Biochemist: The target is an ArsR family transcriptional regulator from Desulfovibrio: MSFQTVLAEDRRLCILRLLSGSPGREANHYVLKTALQSLGHAVSHDVVKGDLAWLDAQGLVATSDKSDVTVATLRAYGQDVADGVASVPGVKRPMPGE

The starting binder is a nanobody, numbered sequentially rather than by an antibody scheme: QVQLVESGGGLVQAGGSLRLSCAASGFTFGNSLMRWYRQAPGKEREWVAAIRLAGGRIYYADSVKGRFTISRDNAKNTVYLQMNSLKPEDTAVYYCNVRIKLGVFIFRNYWGQGTQVTVSA

This is the structural model for those sequences.
Amino acid sequence: MSFQTVLAEDRRLCILRLLSGSPGREANHYVLKTALQSLGHAVSHDVVKGDLAWLDAQGLVATSDKSDVTVATLRAYGQDVADGVASVPGVKRPMPGE
Amino acid sequence: QVQLVESGGGLVQAGGSLRLSCAASGFTFGNSLMRWYRQAPGKEREWVAAIRLAGGRIYYADSVKGRFTISRDNAKNTVYLQMNSLKPEDTAVYYCNVRIKLGVFIFRNYWGQGTQVTVSA
Repeated sequence: MSFQTVLAEDRRLCILRLLSGSPGREANHYVLKTALQSLGHAVSHDVVKGDLAWLDAQGLVATSDKSDVTVATLRAYGQDVADGVASVPGVKRPMPGE
Repeated sequence: QVQLVESGGGLVQAGGSLRLSCAASGFTFGNSLMRWYRQAPGKEREWVAAIRLAGGRIYYADSVKGRFTISRDNAKNTVYLQMNSLKPEDTAVYYCNVRIKLGVFIFRNYWGQGTQVTVSA
């Protein structure tokens, strides 16, 4: 597994976990970008939006655009993946104790 | 103060059954995802089963589906794991776990001390 793949899979898990911890299980992509930087994922807005679109396509989140801001909401399946009780290729499985 | 106490482990022959209990205190039981993990000697701890206490959704790892049943008794703040058709590869220390939200983006996992399950061939 490439280093870039490892980083992308970890970043996607971080997004799901951030949404799980957010009020209403949702956040906009600006909030997610800032939170990801504090977790060691310093990436562009386009990378964050790309991850959100990918996660939406997998049925893990729902996305909507409002005034050029992407808002993501965690779906039940996404909560399951964040909790480690389901898995999806392309998302890192949380370690025990995470 | 969150506390989880597992019980019900022991020695059993292959094909046998055991029922594990996890008595929980110190948090609101009904909104939590309670999980069972196990750890065999020399191996990483692995997820076995889970129950989301609100709504009662139940999940199993592929290796235990059809053999293990997770259940709850909210009045007793207890989660159970009924283990049937046990195999030697089920030998492990079994741990109860809950992940609790302490704040925005802040979570903490709590673990019991574990209960040993040994399945002889």

Where is the site?

Structural biologist: It spans the target's helical residues R17, L18, S20, G21, Q79, D80 and D83, and loop residues S22, G84, V85, P96, G97 and E98. All structures and binding effects here come from computation, not measurement. The starting nanobody, our initial baseline, has no reliably modelled pose.

Biochemist: What does R57→N in the binder's CDR2 do?

Structural biologist: It is predicted to weaken binding. A long, positive side chain becomes short and neutral, but neither design docks convincingly, so contacts cannot explain the result. R57 stays.

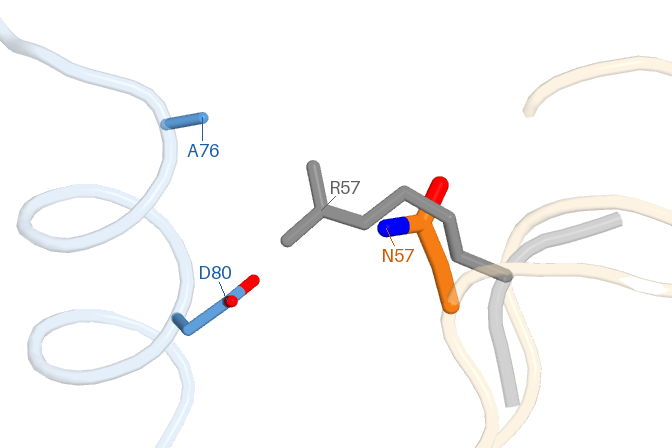
R57→N near target A76 and D80, with the old side chain gray, the new one orange and target residues blue. The close-ups each come from a single predicted structure, whose polar contacts are dashed; the text goes by what most predictions agree on, which may be fewer bonds.

Biochemist: And F105→V in CDR3?

Structural biologist: The predicted effect is negative. Valine offers less hydrophobic surface than phenylalanine, though with both poses uncertain I cannot point to a lost contact. The baseline keeps F105.

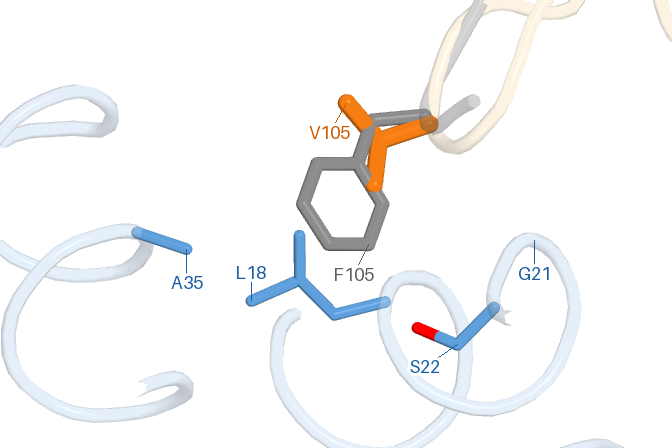
F105→V with target L18, G21, S22 and A35.

Biochemist: What about V104→T with N109→S, both in CDR3?

Structural biologist: That variant is expected to be a much stronger binder, and it becomes the baseline. A well-defined pose emerges, in which T104 grazes target G21 and P23, while S109 lies against target G97 and hydrogen-bonds to its backbone. A small hydroxyl side chain may suit that close approach, but the two changes share the credit.

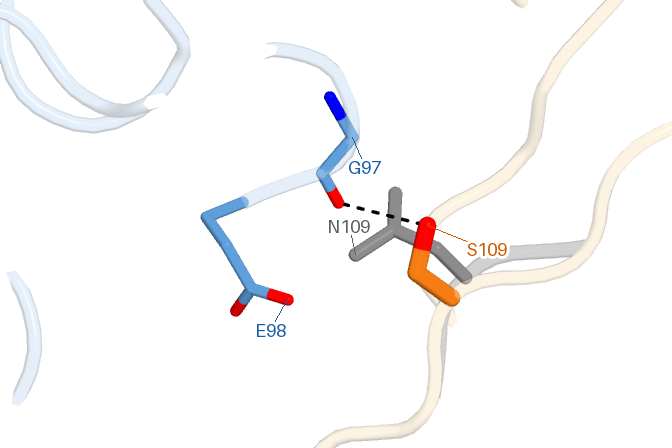
N109→S with target G97 and E98.

Biochemist: How do F105→R and F107→D in CDR3 compare with that?

Structural biologist: They are predicted to destabilize the complex severely, and are dropped. In the baseline, F105 rests on target L18, G21, S22 and V31, with a backbone-to-backbone hydrogen bond to G21, and F107 also covers G21. With charges replacing both rings, the pose becomes uncertain. This largely nonpolar patch probably offers little to repay stripping water from charged groups.

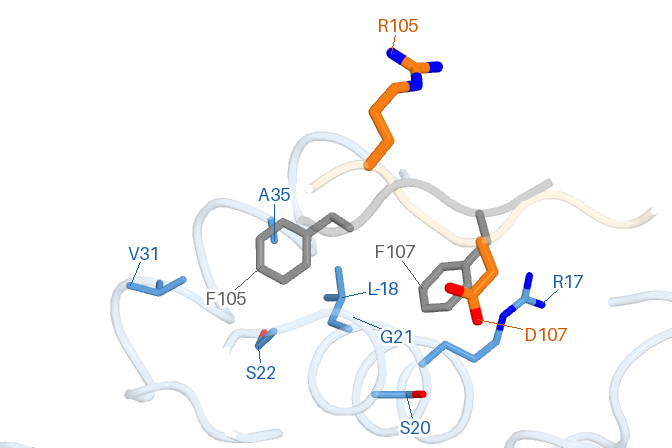
F105→R and F107→D laid onto the earlier design's pose, with target L18, G21, S22 and V31.

Biochemist: Suppose the only change is F107→W?

Structural biologist: The variant is predicted to bind far more weakly, so F107 stays. The tryptophan only skims target G21, where phenylalanine sat firmly, and binder R35 and Y37 lose their hydrogen bonds to the target's G97 backbone. In this setting, the larger ring may shift how the nanobody sits.

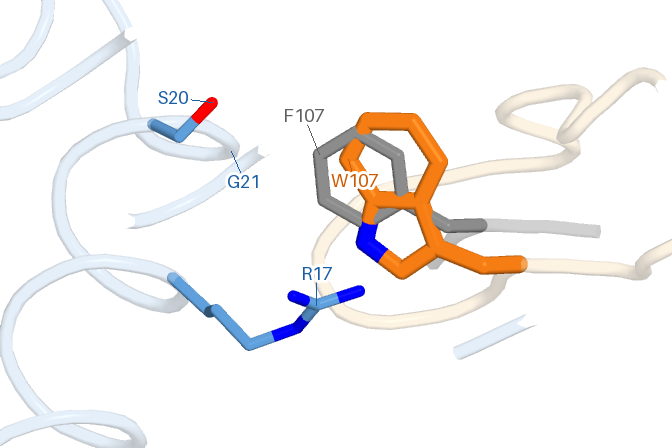
F107→W with target R17, S20 and G21.

Biochemist: What happens with T104→G in CDR3?

Structural biologist: It is predicted to weaken binding sharply, leaving no dependable pose. Threonine's light touch on target G21 and P23 seems too little to explain that. Glycine may instead loosen the loop that presents the neighboring aromatic rings. We keep T104.

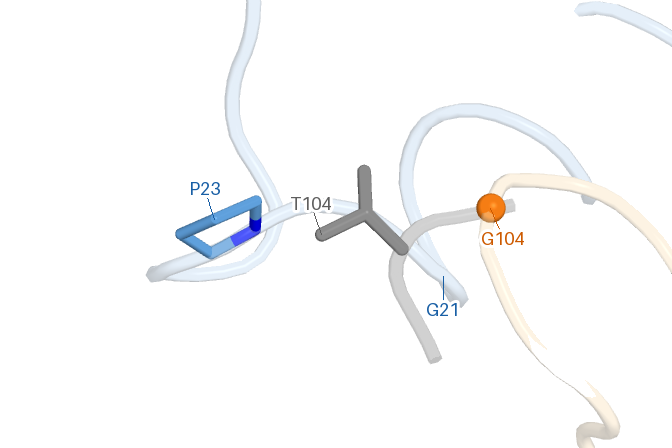
T104→G with target G21 and P23.

Biochemist: Over in CDR2, what does Y59→I do?

Structural biologist: The predicted effect is strongly negative, and Y59 remains. Tyrosine lies against target D80 and V85 and hydrogen-bonds to D80. Isoleucine touches both but cannot make that bond. Binder R52 gains contact with target Q79, while R35 and Y37 lose their bonds to target G97, and R99 leaves target E98. The tyrosine may help align the wider interface.

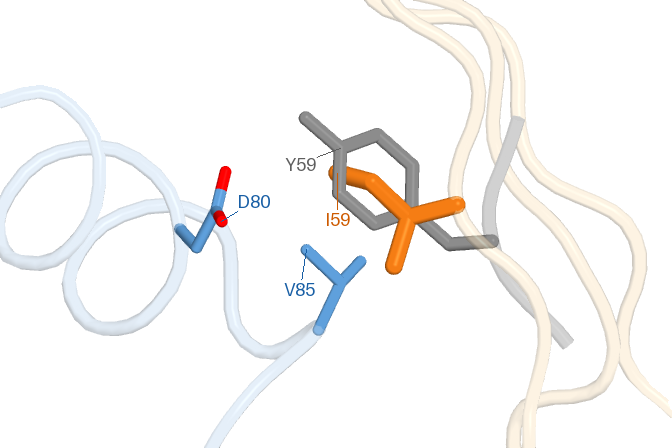
Y59→I with target D80 and V85.

Biochemist: And R35→G in CDR1?

Structural biologist: This is expected to be a much weaker binder, so the arginine stays. R35 hydrogen-bonds to the backbone of target D83, G97 and E98, and leans on G97. Glycine makes no lasting contact, and binder R99 also slips off E98. A long, positive hydrogen-bond donor seems well matched to backbone oxygens in this acidic region.

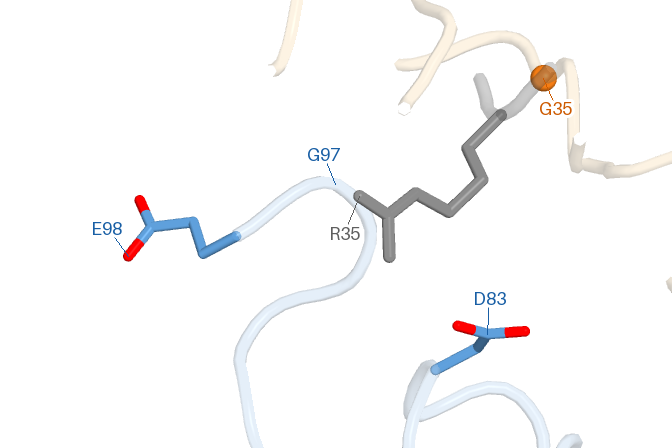
R35→G with target D83, G97 and E98.

Biochemist: What of G103→K together with T104→R in CDR3?

Structural biologist: The pair is predicted to destabilize the complex, and neither is kept. Like the glycine before it, K103 has no stable contact with the target. R104 settles against target P23, which threonine only brushed alongside G21. Those contacts don't explain the decline, though added charge or altered loop shape might.

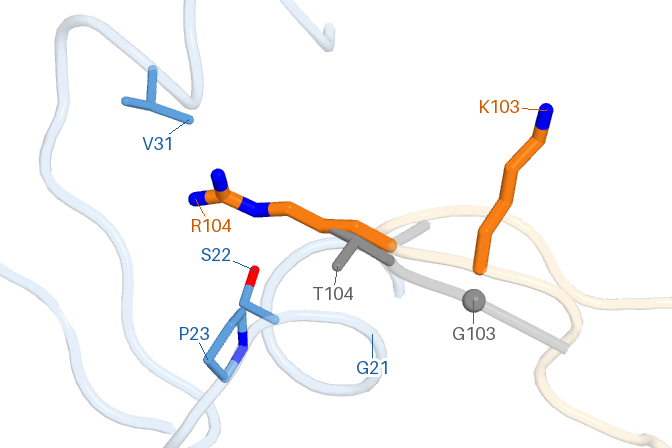
T104→R and G103→K with target G21, S22, P23 and V31.

Biochemist: How about A50→F in CDR2, with F105→Q and F107→N in CDR3?

Structural biologist: That variant is predicted to bind much more weakly and is set aside. It has no trustworthy pose. A50 only just reached target V85, so phenylalanine might crowd that spot, while the polar amides replace the rings covering the target's G21 patch. I cannot separate these effects.

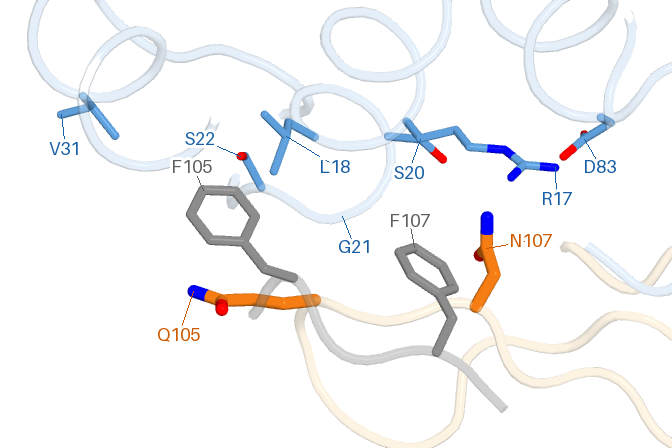
F105→Q and F107→N with target L18, G21, S22 and V31.

Biochemist: Back in CDR1, what about R35→K?

Structural biologist: Predicted binding is essentially unchanged, and the baseline retains arginine. Lysine keeps the hydrogen bond to the target's D83 backbone but not those to G97 and E98. Binder Y37 loses its G97 bond, while R99 gains one to the E98 backbone. Compared with glycine, this suggests that reach and positive charge matter more than the exact bonding pattern.

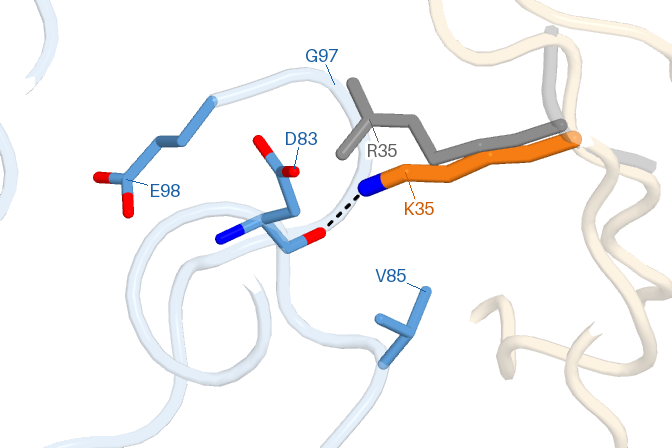
R35→K with target D83, V85, G97 and E98.

Biochemist: What comes of T28→D in CDR1, plus F105→Y and F107→W in CDR3?

Structural biologist: Together they are predicted to strengthen binding, and all three enter the baseline. Position 28 has no lasting target contact either way. Y105 still covers target L18, G21 and S22, giving up V31 and the G21 backbone bond but hydrogen-bonding to S22. W107 lies across target S20 as well as G21, while binder K101 leaves G21. Since F107→W alone was very unfavorable, its effect apparently depends on the accompanying changes.

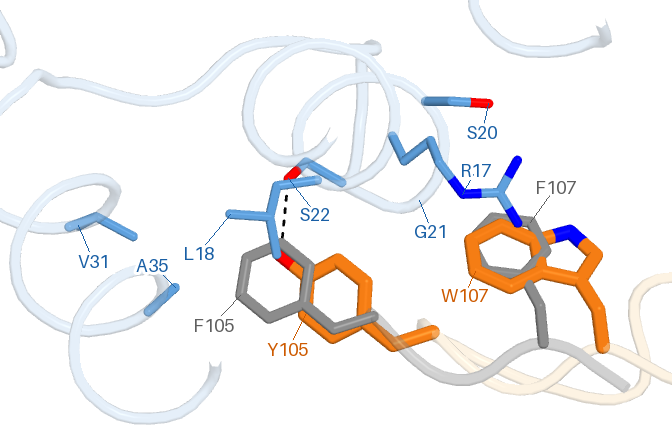
F105→Y and F107→W with target L18, S20, G21 and S22.

Biochemist: And L33→Y with R35→Q, both in CDR1?

Structural biologist: The predicted effect is heavily negative, so both are discarded. L33 sat against target D83, and R35 bonded to the backbone of D83, G97 and E98, but this variant has no clear pose. Losing the positive charge fits the earlier results at position 35, although the bulkier tyrosine could also be responsible.

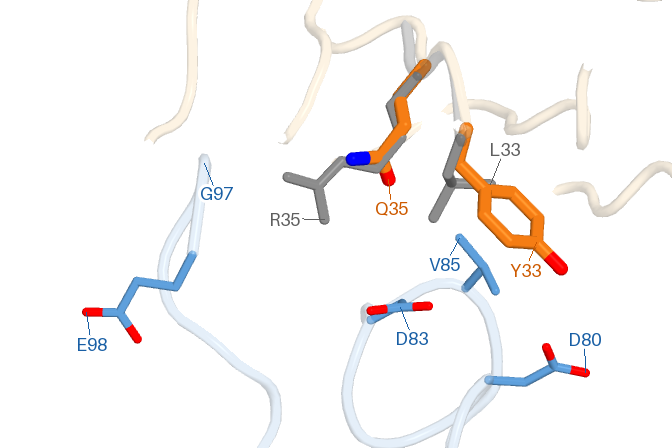
L33→Y and R35→Q laid onto the earlier design's pose, with target D80, D83, V85, G97 and E98.

Biochemist: Between those positions, what does M34→I do?

Structural biologist: The variant is predicted to bind more tightly and becomes the baseline. Neither residue engages the target steadily. Neighboring R35 gains contact with target V85, while Y37 loses its bond to target G97. Position 34 usually faces a nanobody's core, so isoleucine may act indirectly, by adjusting the strand that carries R35.

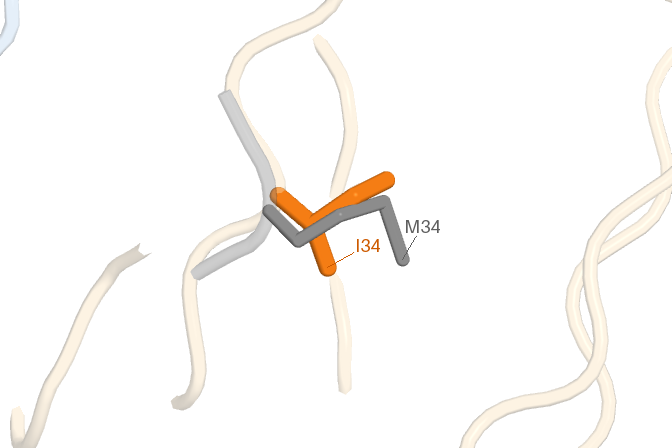
M34→I, with no target residue close enough to be drawn.

Biochemist: What about the binder's N97→L, at the base of CDR3?

Structural biologist: The predicted effect is about neutral, and N97 stays. Leucine presses against the target's G97, which asparagine hardly reached. However, binder R35 loses its hydrogen bond to that glycine and S109 no longer nestles against it, so the gain and losses may cancel.

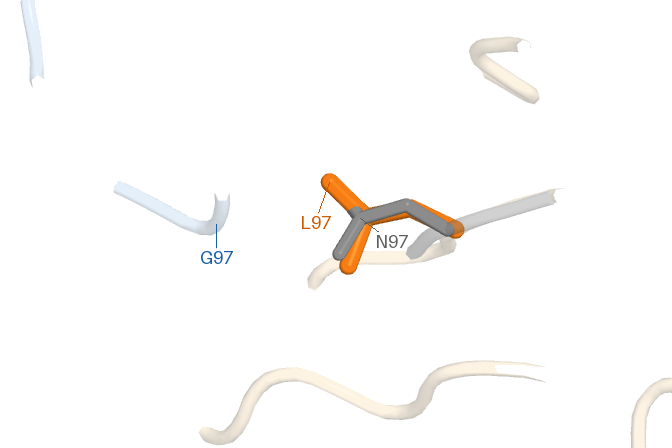
Binder N97→L with target G97.

Biochemist: How does R99→Y in CDR3 fare?

Structural biologist: It is predicted to destabilize the complex greatly, so R99 remains. The arginine forms a salt bridge with target D83 and contacts E98, despite lying near the positive target R17. With tyrosine, the pose is no longer reliable. Pairing with D83 probably outweighs any repulsion from R17.

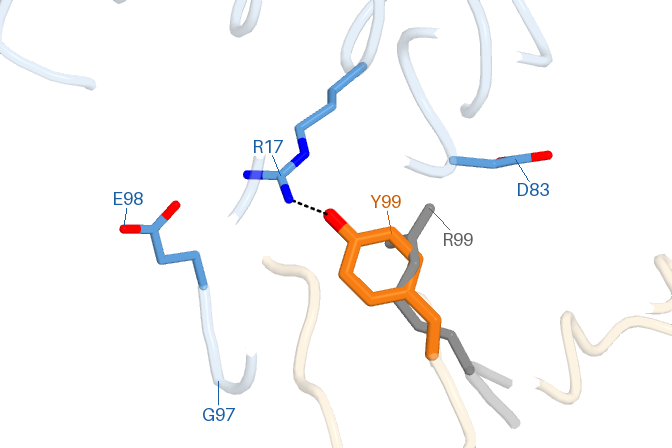
R99→Y with target R17, D83, G97 and E98.

Biochemist: Returning to CDR2, what does Y59→M give?

Structural biologist: A much weaker binder is expected, and we keep tyrosine. Methionine contacts target D80 and V85 but lacks the hydrogen bond to D80. Binder R52 loses its D80 salt bridge and meets target Q79. R35 and R99 lose contact with target V85 and E98, respectively, and both sit close to the like-charged R17. As with isoleucine, nonpolar contact alone seems insufficient.

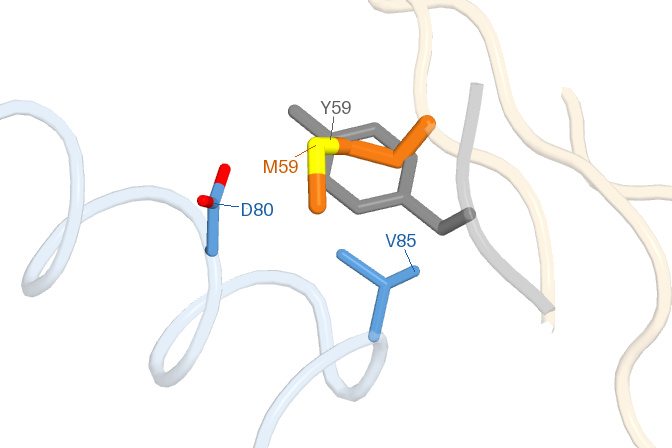
Y59→M with target D80 and V85.

Biochemist: And Y59→G?

Structural biologist: That is predicted to weaken binding drastically, so the baseline stands. Glycine offers neither a ring to cover target D80 and V85 nor a hydroxyl for D80, and the pose becomes uncertain. Every replacement here is consistent with a need for tyrosine's shape and hydrogen bond.

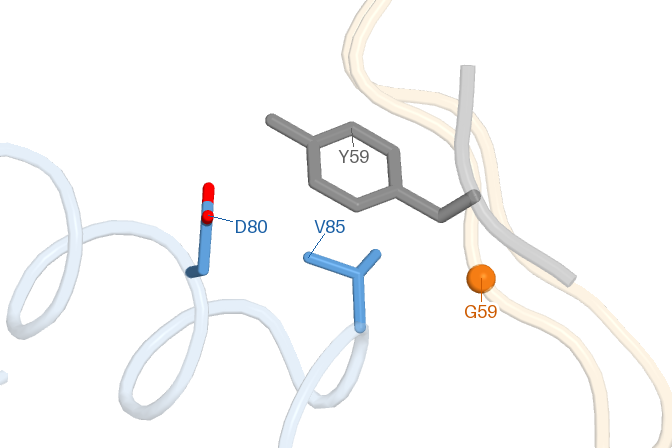
Y59→G with target D80 and V85.

Biochemist: What does G55→S in CDR2 do?

Structural biologist: It is predicted to stabilize the complex, and it is kept. Neither residue makes lasting contact with the target, but binder Y37 regains its hydrogen bond to the target's G97 backbone. Serine may restrain CDR2, though local contacts don't explain the benefit.

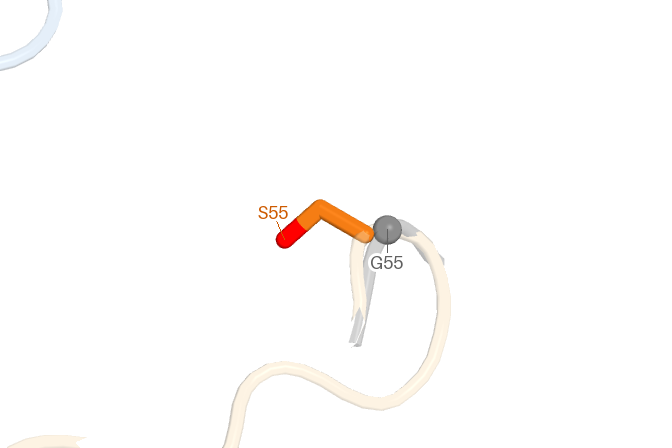
G55→S, with no target residue near enough to be drawn.

Biochemist: Which design is best overall?

Structural biologist: That last variant, carrying T28→D, M34→I, G55→S, V104→T, F105→Y, F107→W and N109→S. It has a confidently modelled interface and is predicted to bind far more tightly than the starting nanobody.

Its sequence is: QVQLVESGGGLVQAGGSLRLSCAASGFDFGNSLIRWYRQAPGKEREWVAAIRLASGRIYYADSVKGRFTISRDNAKNTVYLQMNSLKPEDTAVYYCNVRIKLGTYIWRSYWGQGTQVTVSA

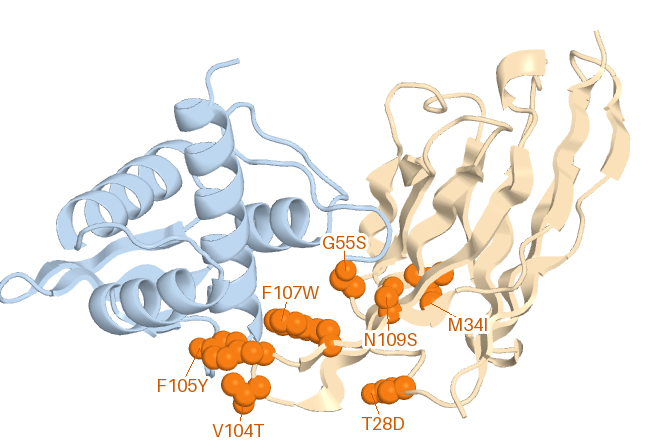
The whole final complex, with the target pale blue, the binder pale orange and side chains that differ from the start as orange spheres.

Biochemist: So what does this target want from a binder?

Structural biologist: The predictions favor positive charge and hydrogen-bond donors around the target's D80 and D83. Binder R52 forms salt bridges with both, R99 pairs with D83, and Y59 bonds to D80 while covering V85. Position 35 suits arginine or lysine, reaching the target's backbone. Binder L33 and W47 add packing against D83 and V85, respectively.

On the target's L18, G21 and S22 patch, they favor aromatic rings at binder positions 105 and 107, with threonine alongside at 104. The target's P96 and G97 are held by framework residues Y37, R45 and W111, together with the small, polar S109. Isoleucine at 34 and serine at 55 appear to help indirectly.

They argue against glycine at 35, 59 or 104, aliphatic replacements for Y59, trading away R99's charge, and exchanging both CDR3 rings for charged or amide side chains. Tryptophan at 107 is favored only alongside its companion changes, so it is best judged together with its surroundings.